A nanobody against cytochrome c

The starting design is a 116-residue nanobody that sits against two short helices and the neighbouring loops of a cytochrome c from Alphaproteobacteria. Every structure here is computed, and every effect on binding is a judgment drawn from a model's assessment of the interface, with nothing measured.

Target sequence: MAGLALAGAAITWAFAPSGGSDVRIAEGRALYAEHCAACHGANLEGQPNWKERLPSGRLPAPPHDETGHTWHHSDRQLIAITKHGPGALVPGYESDMPGFAGVLTDAEIEAVLAYIKSTWPEREHAFQEQRTRADPGP

Starting nanobody: QVQLVESGGGLVQPRGSLRLSCAASGFISDFSFVSWYRQAPGKEREMVSTIFIKSGKSNYSDSVKGRFTISRDNAKNTVYLHMNSLKPEDTAVYYCNARSISENPWGQGTQVTVSS

Backbone model:
């Protein structure tokens, strides 16, 4: 009796929503679906043939999963790209990605990035954390 | 497939105003966002403004911020670009583009010419 009661209580507690990362990731998932998925894919898979230039000379939206290059960038770089487009890192870079400054708040951008990171395997997540430590914000 | 048709371009004097329309043949509520782009002769195409259809929030390039306003009317399936304080540098063909997970239509463009 005591064993089943304790196990049941522990299970229900483990699934209870709380503040912090779970809420932030859930918010990020919703924001990703609304603002990013049309280009980067509902499953973060990017566009077909994303490594090849379109007839316009621009690149298709890359994956945000482990097969892409998103985890190669620090938080500072990812925030800058999200706010201002890829030209924030590579002057003269021509992109069809809209900037999200004024559309998403800083906290919302961080939530989207937290969601994206939550989908990565441990190796890619740890690599990106090291990139972020090596490139702290201003 | 949804078709987009731009209208409202024309010749205007400096400091004048124009309203461009981007009329969709289907529901704009099916798209994540609609953008206006422009291309001047000899220049690369550039994004001017984007409106996110669900939230109604928008952004602008630095070159037009404070002078242009993007808006939508979901009932009419139309996106507008209100252009004020026009400059000769705004002379270009203006294109609308809409984006969803399944479609990425472009309009054929409307010419805006600001006399110098």
């Amino acid at each position: 009796m005591a064993g089943l009661a304790l196990a049941g209580a522990a299970i229900t507690w483990a699934f209870a929503p709380s503040g912090g990362s779970d809420v932030r990731i859930a918010e990020g998932r919703a924001l990703y679906a609304e603002h990013c998925a049309a280009c980067h894919g509902a499953n973060l898979e990017g566009q077909p043939n994303w490594k090849e230039r379109l007839p316009s000379g621009r690149l298709p939206a890359p994956p945000h999963d482990e097969t892409g290059h998103t985890w190669h960038h620090s938080d500072r770089q990812l925030i800058a790209i999200t706010k201002h487009g890829p030209g924030a890192l590579v002057p003269g870079y021509e992109s069809d990605m809209p900037g999200f400054a004024g559309v998403l708040t800083d906290a919302e951008i961080e939530a989207v990035l937290a969601y994206i990171k939550s989908t990565w395997p441990e190796r890619e997540h740890a690599f990106q954390e090291q990139r972020t430590r090596a490139d702290p914000g201003p | 497939q949804v078709q987009l048709v731009e209208s409202g371009g024309g010749l205007v004097q400096p400091r004048g105003s124009l309203r461009l329309s981007c009329a969709a043949s289907g529901f704009i509520s099916d798209f994540s966002f609609v953008s206006w782009y422009r291309q001047a002769p000899g220049k690369e195409r550039e994004m001017v403004s984007t409106i996110f259809i669900k939230s109604g929030k928008s952004n602008y390039s630095d070159s037009v911020k404070g002078r242009f306003t993007i808006s939508r009317d979901n009932a009419k399936n139309t996106v507008y670009l209100h252009m004020n304080s026009l400059k000769p540098e705004d002379t270009a063909v203006y294109y609308c583009n809409a984006r969803s997970i399944s479609e990425n239509p472009w309009g054929q463009g409307t010419q805006v010419t600001v006399s110098s």

Numbering runs sequentially along each chain, without an antibody numbering scheme. In the binder's CDR1, Phe33 rests on target Cys39 and Pro98. In CDR2, Thr50 meets target Pro98, Phe52 lies against His35, Phe100 and Val103, Lys54 touches Glu34, and Lys57 touches Val103. Binder Asn59 also meets Val103 and hydrogen-bonds to the target's Gly99 backbone, while Arg99 in CDR3 reaches target Ala38, Cys39 and Gln47.

From the framework, Tyr37 hydrogen-bonds to target Asp96, Arg45 makes a backbone hydrogen bond with target Arg58, Met47 leans on target Pro98, and Glu44 sits near the like-charged target Glu94. Each trial alters the binder and is compared with the parent sequence, meaning the best design so far.

1. Problem: Binder Ser32 in CDR1 grazes target Glu34 and Ala38, and Ser55 in CDR2 grazes Glu34. Is the variant with p.Ser32Ala and p.Ser55Thr predicted to improve on the parent sequence? Solution: No, it is a long step backward, and it has no dependable pose. One change removes a hydroxyl and the other adds a branching methyl, but since they come together, neither can take the blame.

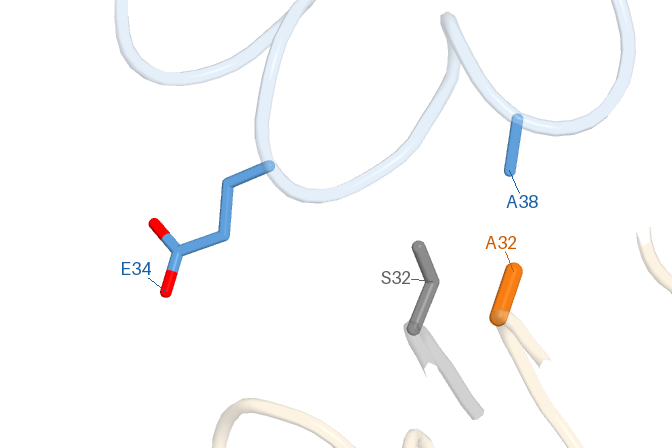
The p.Ser32Ala change near target Glu34 and Ala38, with the old side chain gray, the new one orange and target residues blue. Throughout, dashed lines are the polar contacts of just the one model drawn; the text follows the consensus of the predictions, so the two can differ.

2. Problem: Now p.Ser55Gly strips the side chain from the serine beside target Glu34. Would dropping this variant mean missing a better binder? Solution: No, drop it; predicted binding declines steeply, and the model cannot place the nanobody with confidence. So faint a contact hardly explains this. Glycine may make CDR2 too flexible to hold its shape.

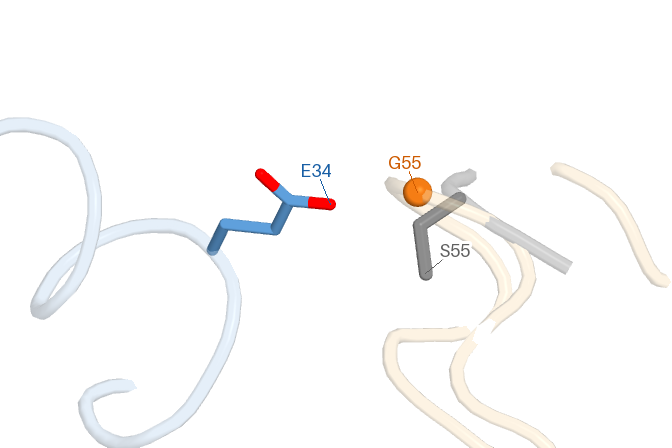
The p.Ser55Gly variant laid onto the parent's pose, near target Glu34.

3. Problem: Binder Ser100 in CDR3 only brushes target Ala38. What is the likely effect of p.Ser100Asn? Solution: Likely a loss in binding. Asparagine brushes the same alanine, while elsewhere binder Met47 loses its contact with target Pro98. The larger amide gains no partner and may nudge the whole nanobody out of position.

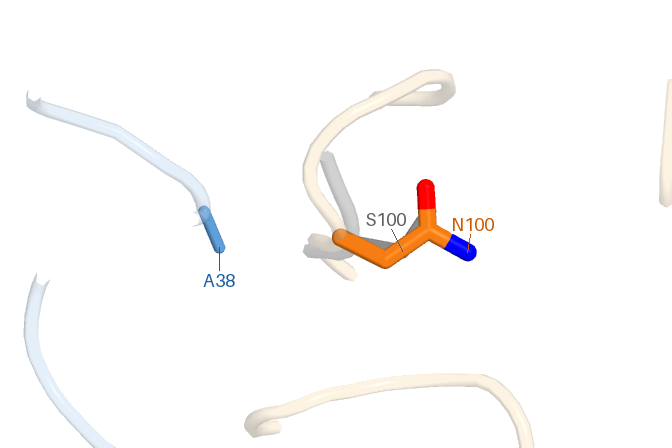
The p.Ser100Asn change beside target Ala38.

4. Problem: Return to binder Ser32, at the fringe of target Glu34 and Ala38. With p.Ser32Thr, is predicted binding tightened or loosened? Solution: Tightened, by the look of it. Threonine keeps both light contacts and also grazes target His35. It retains the hydroxyl and adds a methyl, which may fill a little space against the helix or steady CDR1. This change enters the parent sequence.

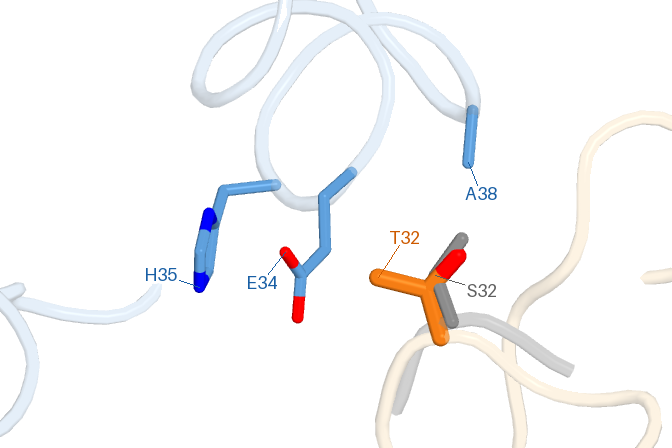
The p.Ser32Thr change with target Glu34, His35 and Ala38.

5. Problem: Binder Thr50 in CDR2 presses against target Pro98. Does p.Thr50Ser sacrifice predicted binding strength? Solution: Yes, a great deal of it, and no reliable pose emerges. Serine keeps the hydroxyl but gives up the methyl. A plausible reading is that this leaves too polar a side chain facing proline's hydrocarbon ring.

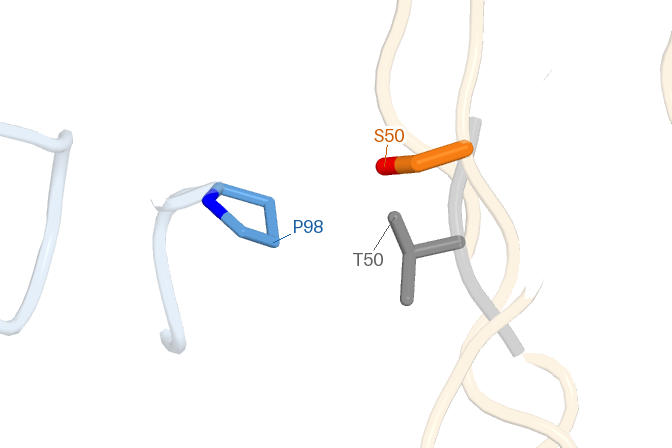
The p.Thr50Ser change beside target Pro98.

6. Problem: The ring of binder Phe33 lies on target Cys39 and Pro98. Should we expect the p.Phe33Tyr variant to outdo the parent sequence? Solution: No, it is predicted to fall far behind, with its placement left uncertain. Tyrosine adds only a hydroxyl, but in a snug, largely nonpolar spot that group may lack both room and a hydrogen-bond partner.

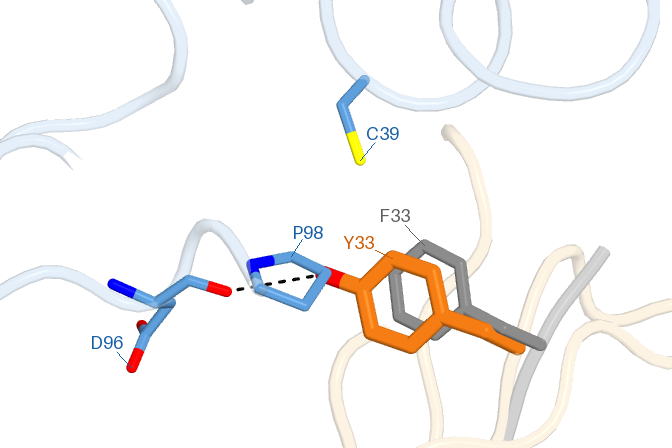
The p.Phe33Tyr change with target Cys39, Asp96 and Pro98.

7. Problem: Binder Ile101 in CDR3 covers target Ala38. If we set p.Ile101Asp aside, do we overlook a stronger binder? Solution: No; computed binding drops sharply, and the model settles on no trustworthy arrangement. Isoleucine offers a greasy surface to alanine's methyl. Aspartate probably pays to shed water from its charge and gets nothing in return.

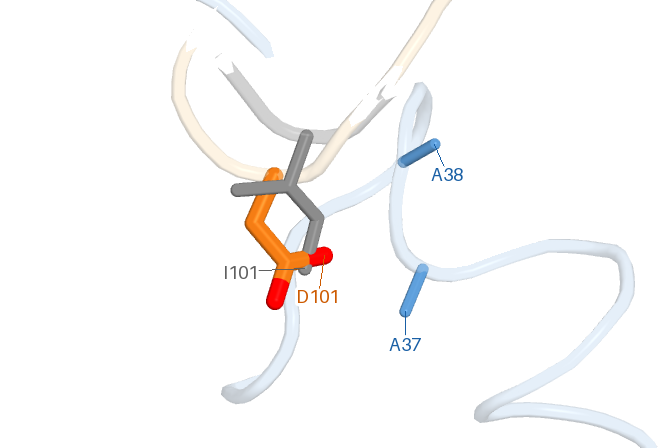
The p.Ile101Asp change near target Ala37 and Ala38.

8. Problem: In the current parent sequence, Ser58 of CDR2 skims target Ala101, Gly102 and Val103, while Asn59 only skims target Gly99, Ala101 and Val103. What is likely to come of p.Ser58Ala together with p.Asn59Ser? Solution: Likely a gain in binding. Ala58 stays lightly against target Gly102 and Val103, and Ser59 hydrogen-bonds to the Gly99 backbone, as asparagine does in the starting design. The shorter side chain may fit that backbone more comfortably, though this trial cannot divide the credit. Both changes are carried forward.

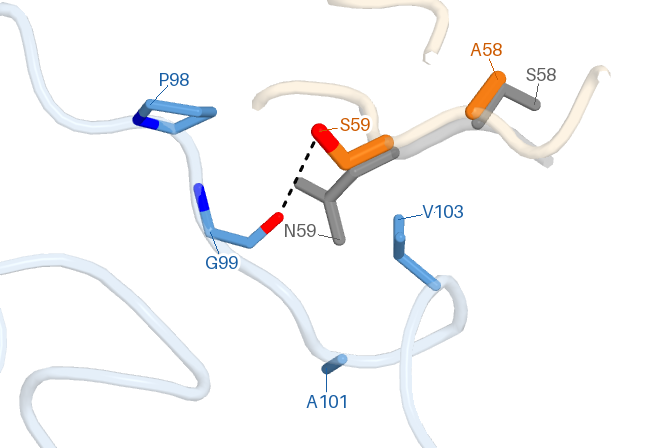
The p.Ser58Ala and p.Asn59Ser changes with target Pro98, Gly99, Ala101 and Val103.

9. Problem: Binder Arg99 lies along target Ala38 and Cys39, hydrogen-bonding to the Ala38 backbone and to Gln47. Does p.Arg99Gln tighten or loosen the modelled grip? Solution: It appears to loosen it. Glutamine keeps the contact with Cys39 but makes neither hydrogen bond. Arginine's length and its several donor groups probably let it bridge partners that a shorter amide cannot span.

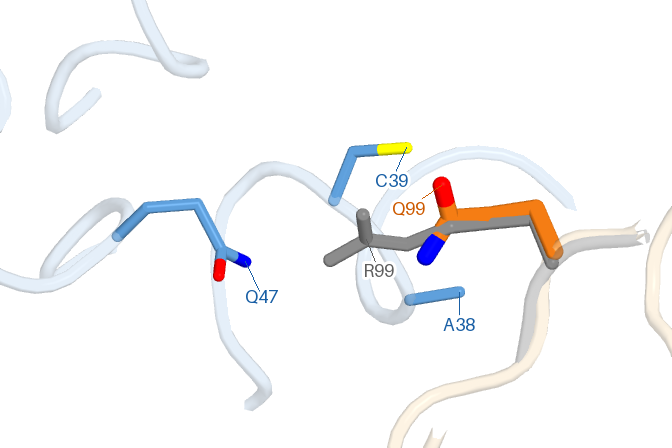
The p.Arg99Gln change with target Ala38, Cys39 and Gln47.

10. Problem: Consider binder Ser100 again, just within reach of target Ala38. Does p.Ser100Phe cost binding strength? Solution: Yes, the predicted cost is heavy. The ring finds no lasting contact with the target. Taken with the asparagine result, this suggests that extra bulk here disturbs CDR3 or its approach to the target without adding useful surface.

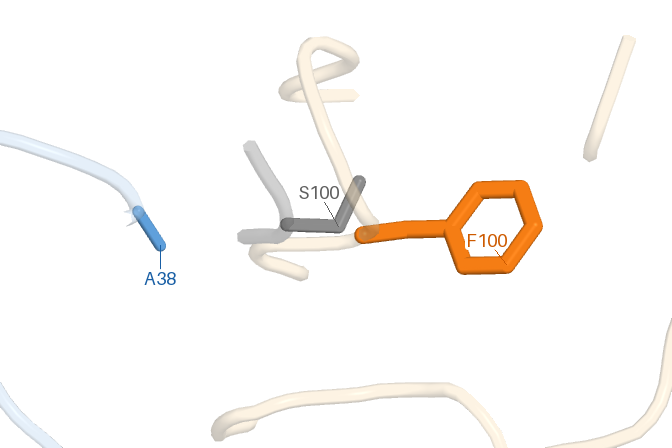
The p.Ser100Phe change, shown with target Ala38.

11. Problem: Binder Thr32 lightly touches target Glu34, His35 and Ala38. Is p.Thr32Met predicted to be an improvement on the parent sequence? Solution: No, it is a major setback. Methionine does settle against His35 and Ala38, but its binder neighbour Phe33 loses hold of target Cys39. The site seems to take threonine's small addition, whereas a long side chain may displace a more valuable contact.

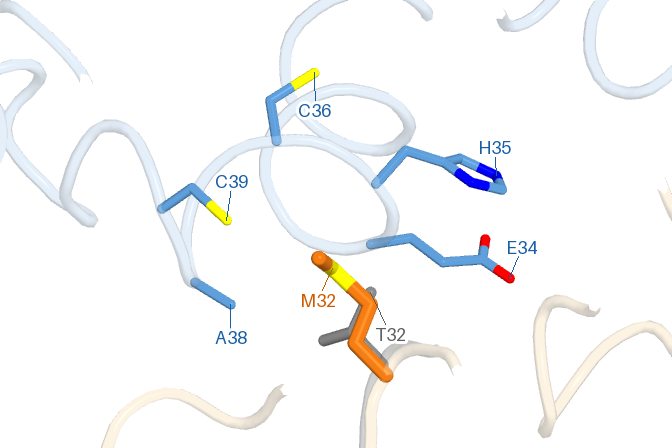
The p.Thr32Met change with target Glu34, His35, Cys36, Ala38 and Cys39.

12. Problem: Binder Phe52 nestles against target His35, Phe100 and Val103, and binder Ser100 grazes target Ala38. Would discarding the variant with p.Phe52Glu and p.Ser100Leu lose us a better binder? Solution: No, it is predicted to bind far worse, and its pose is unresolved. Glutamate brings a charge to a mostly nonpolar patch, and leucine adds bulk where other large side chains fare poorly. Either or both could be responsible.

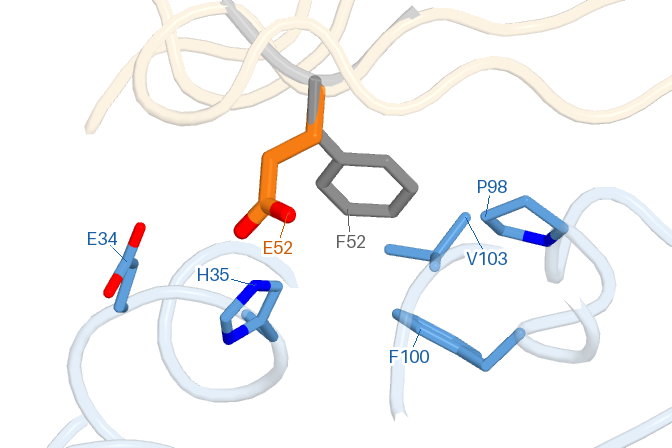
The p.Phe52Glu change, with the variant laid onto the parent's pose, near target Glu34, His35, Pro98, Phe100 and Val103.

13. Problem: Binder Ala58 makes glancing contact with target Gly102 and Val103. What effect should we expect from p.Ala58Gly? Solution: Likely no real change. Glycine still skims Val103, so the methyl seems to contribute little. That hints, without proving it, that Ser59 matters more in trial 8. The parent sequence keeps Ala58.

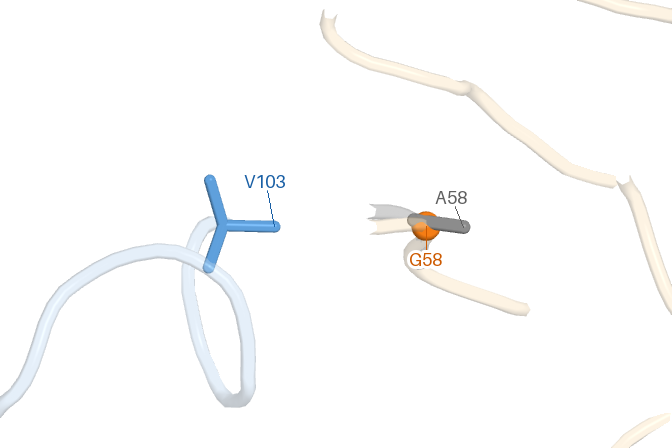
The p.Ala58Gly change beside target Val103.

14. Problem: Binder Thr50 still rests on target Pro98. With p.Thr50Ala, is predicted binding tighter or looser? Solution: Tighter, it seems, although alanine only just reaches Pro98, so added contact is not the explanation. Serine's poor showing, albeit in an earlier parent, argues against smallness alone. Perhaps the hydroxyl is a burden here, partly offset by threonine's methyl and absent in alanine. This change joins the parent sequence.

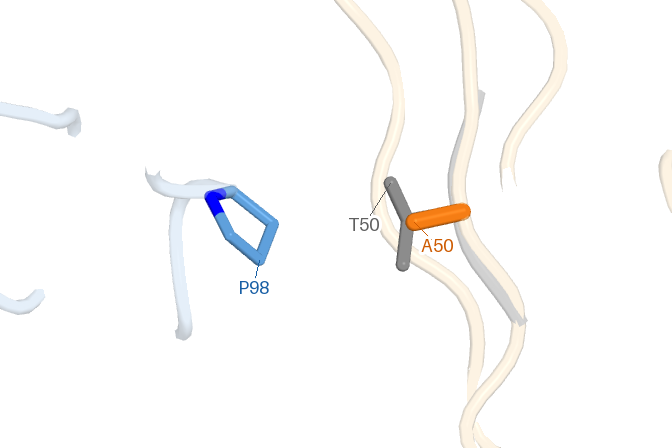
The p.Thr50Ala change beside target Pro98.

15. Problem: Binder Phe52 now fits among target His35, Pro98, Phe100 and Val103. Does p.Phe52Tyr give up binding strength? Solution: Yes, the computed loss is large, and no convincing pose remains. As with glutamate, a polar group is brought to a largely nonpolar hollow. The hydroxyl may be crowded there, or buried without a partner.

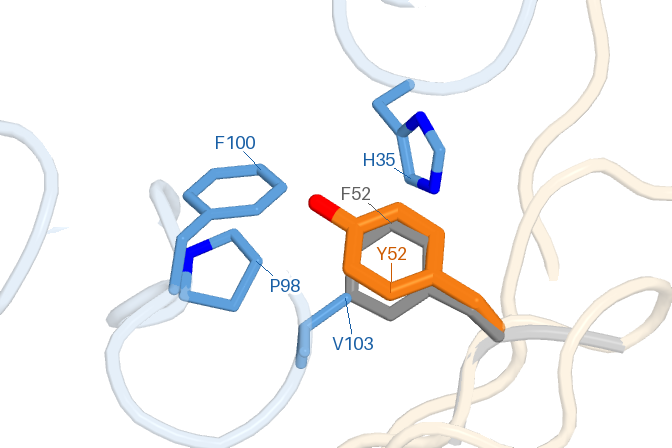
The p.Phe52Tyr variant laid onto the parent's pose, near target His35, Pro98, Phe100 and Val103.

The best design overall comes from trial 14 and carries p.Ser32Thr, p.Thr50Ala, p.Ser58Ala and p.Asn59Ser. It is predicted to bind far better than the starting design, with a confidently modelled interface.

Final nanobody: QVQLVESGGGLVQPRGSLRLSCAASGFISDFTFVSWYRQAPGKEREMVSAIFIKSGKASYSDSVKGRFTISRDNAKNTVYLHMNSLKPEDTAVYYCNARSISENPWGQGTQVTVSS

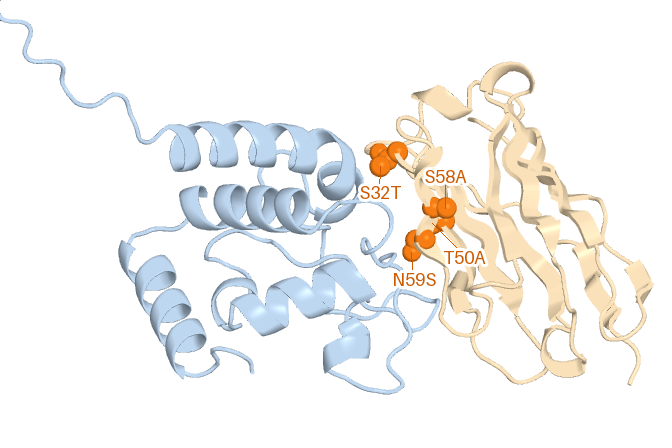
The whole final complex, with the target pale blue, the binder pale orange and the side chains that differ from the start as orange spheres.

What, then, does this target want? The predictions favor a nonpolar centre: binder Phe33 on target Cys39 and Pro98, Phe52 among His35, Pro98, Phe100 and Val103, and Ile101 over Ala38. Around it they favor reaching hydrogen-bond donors, with binder Arg99 spanning the target's Ala38 backbone and Gln47, and Ser59, tested only alongside Ala58, meeting the Gly99 backbone. Binder Tyr37, Arg45, Met47, Lys54 and Lys57 also make contacts, but their worth is untested, as is the closeness of binder Glu46 to target Glu94 in the final design.

Elsewhere on the binder, the predictions favor small side chains: threonine at 32, alanine at 50, serine at 55 and 100, and alanine or glycine at 58. They argue against tyrosine in place of either central phenylalanine, aspartate at 101, serine at 50, glycine at 55, glutamine at 99, methionine at 32 and added bulk at 100.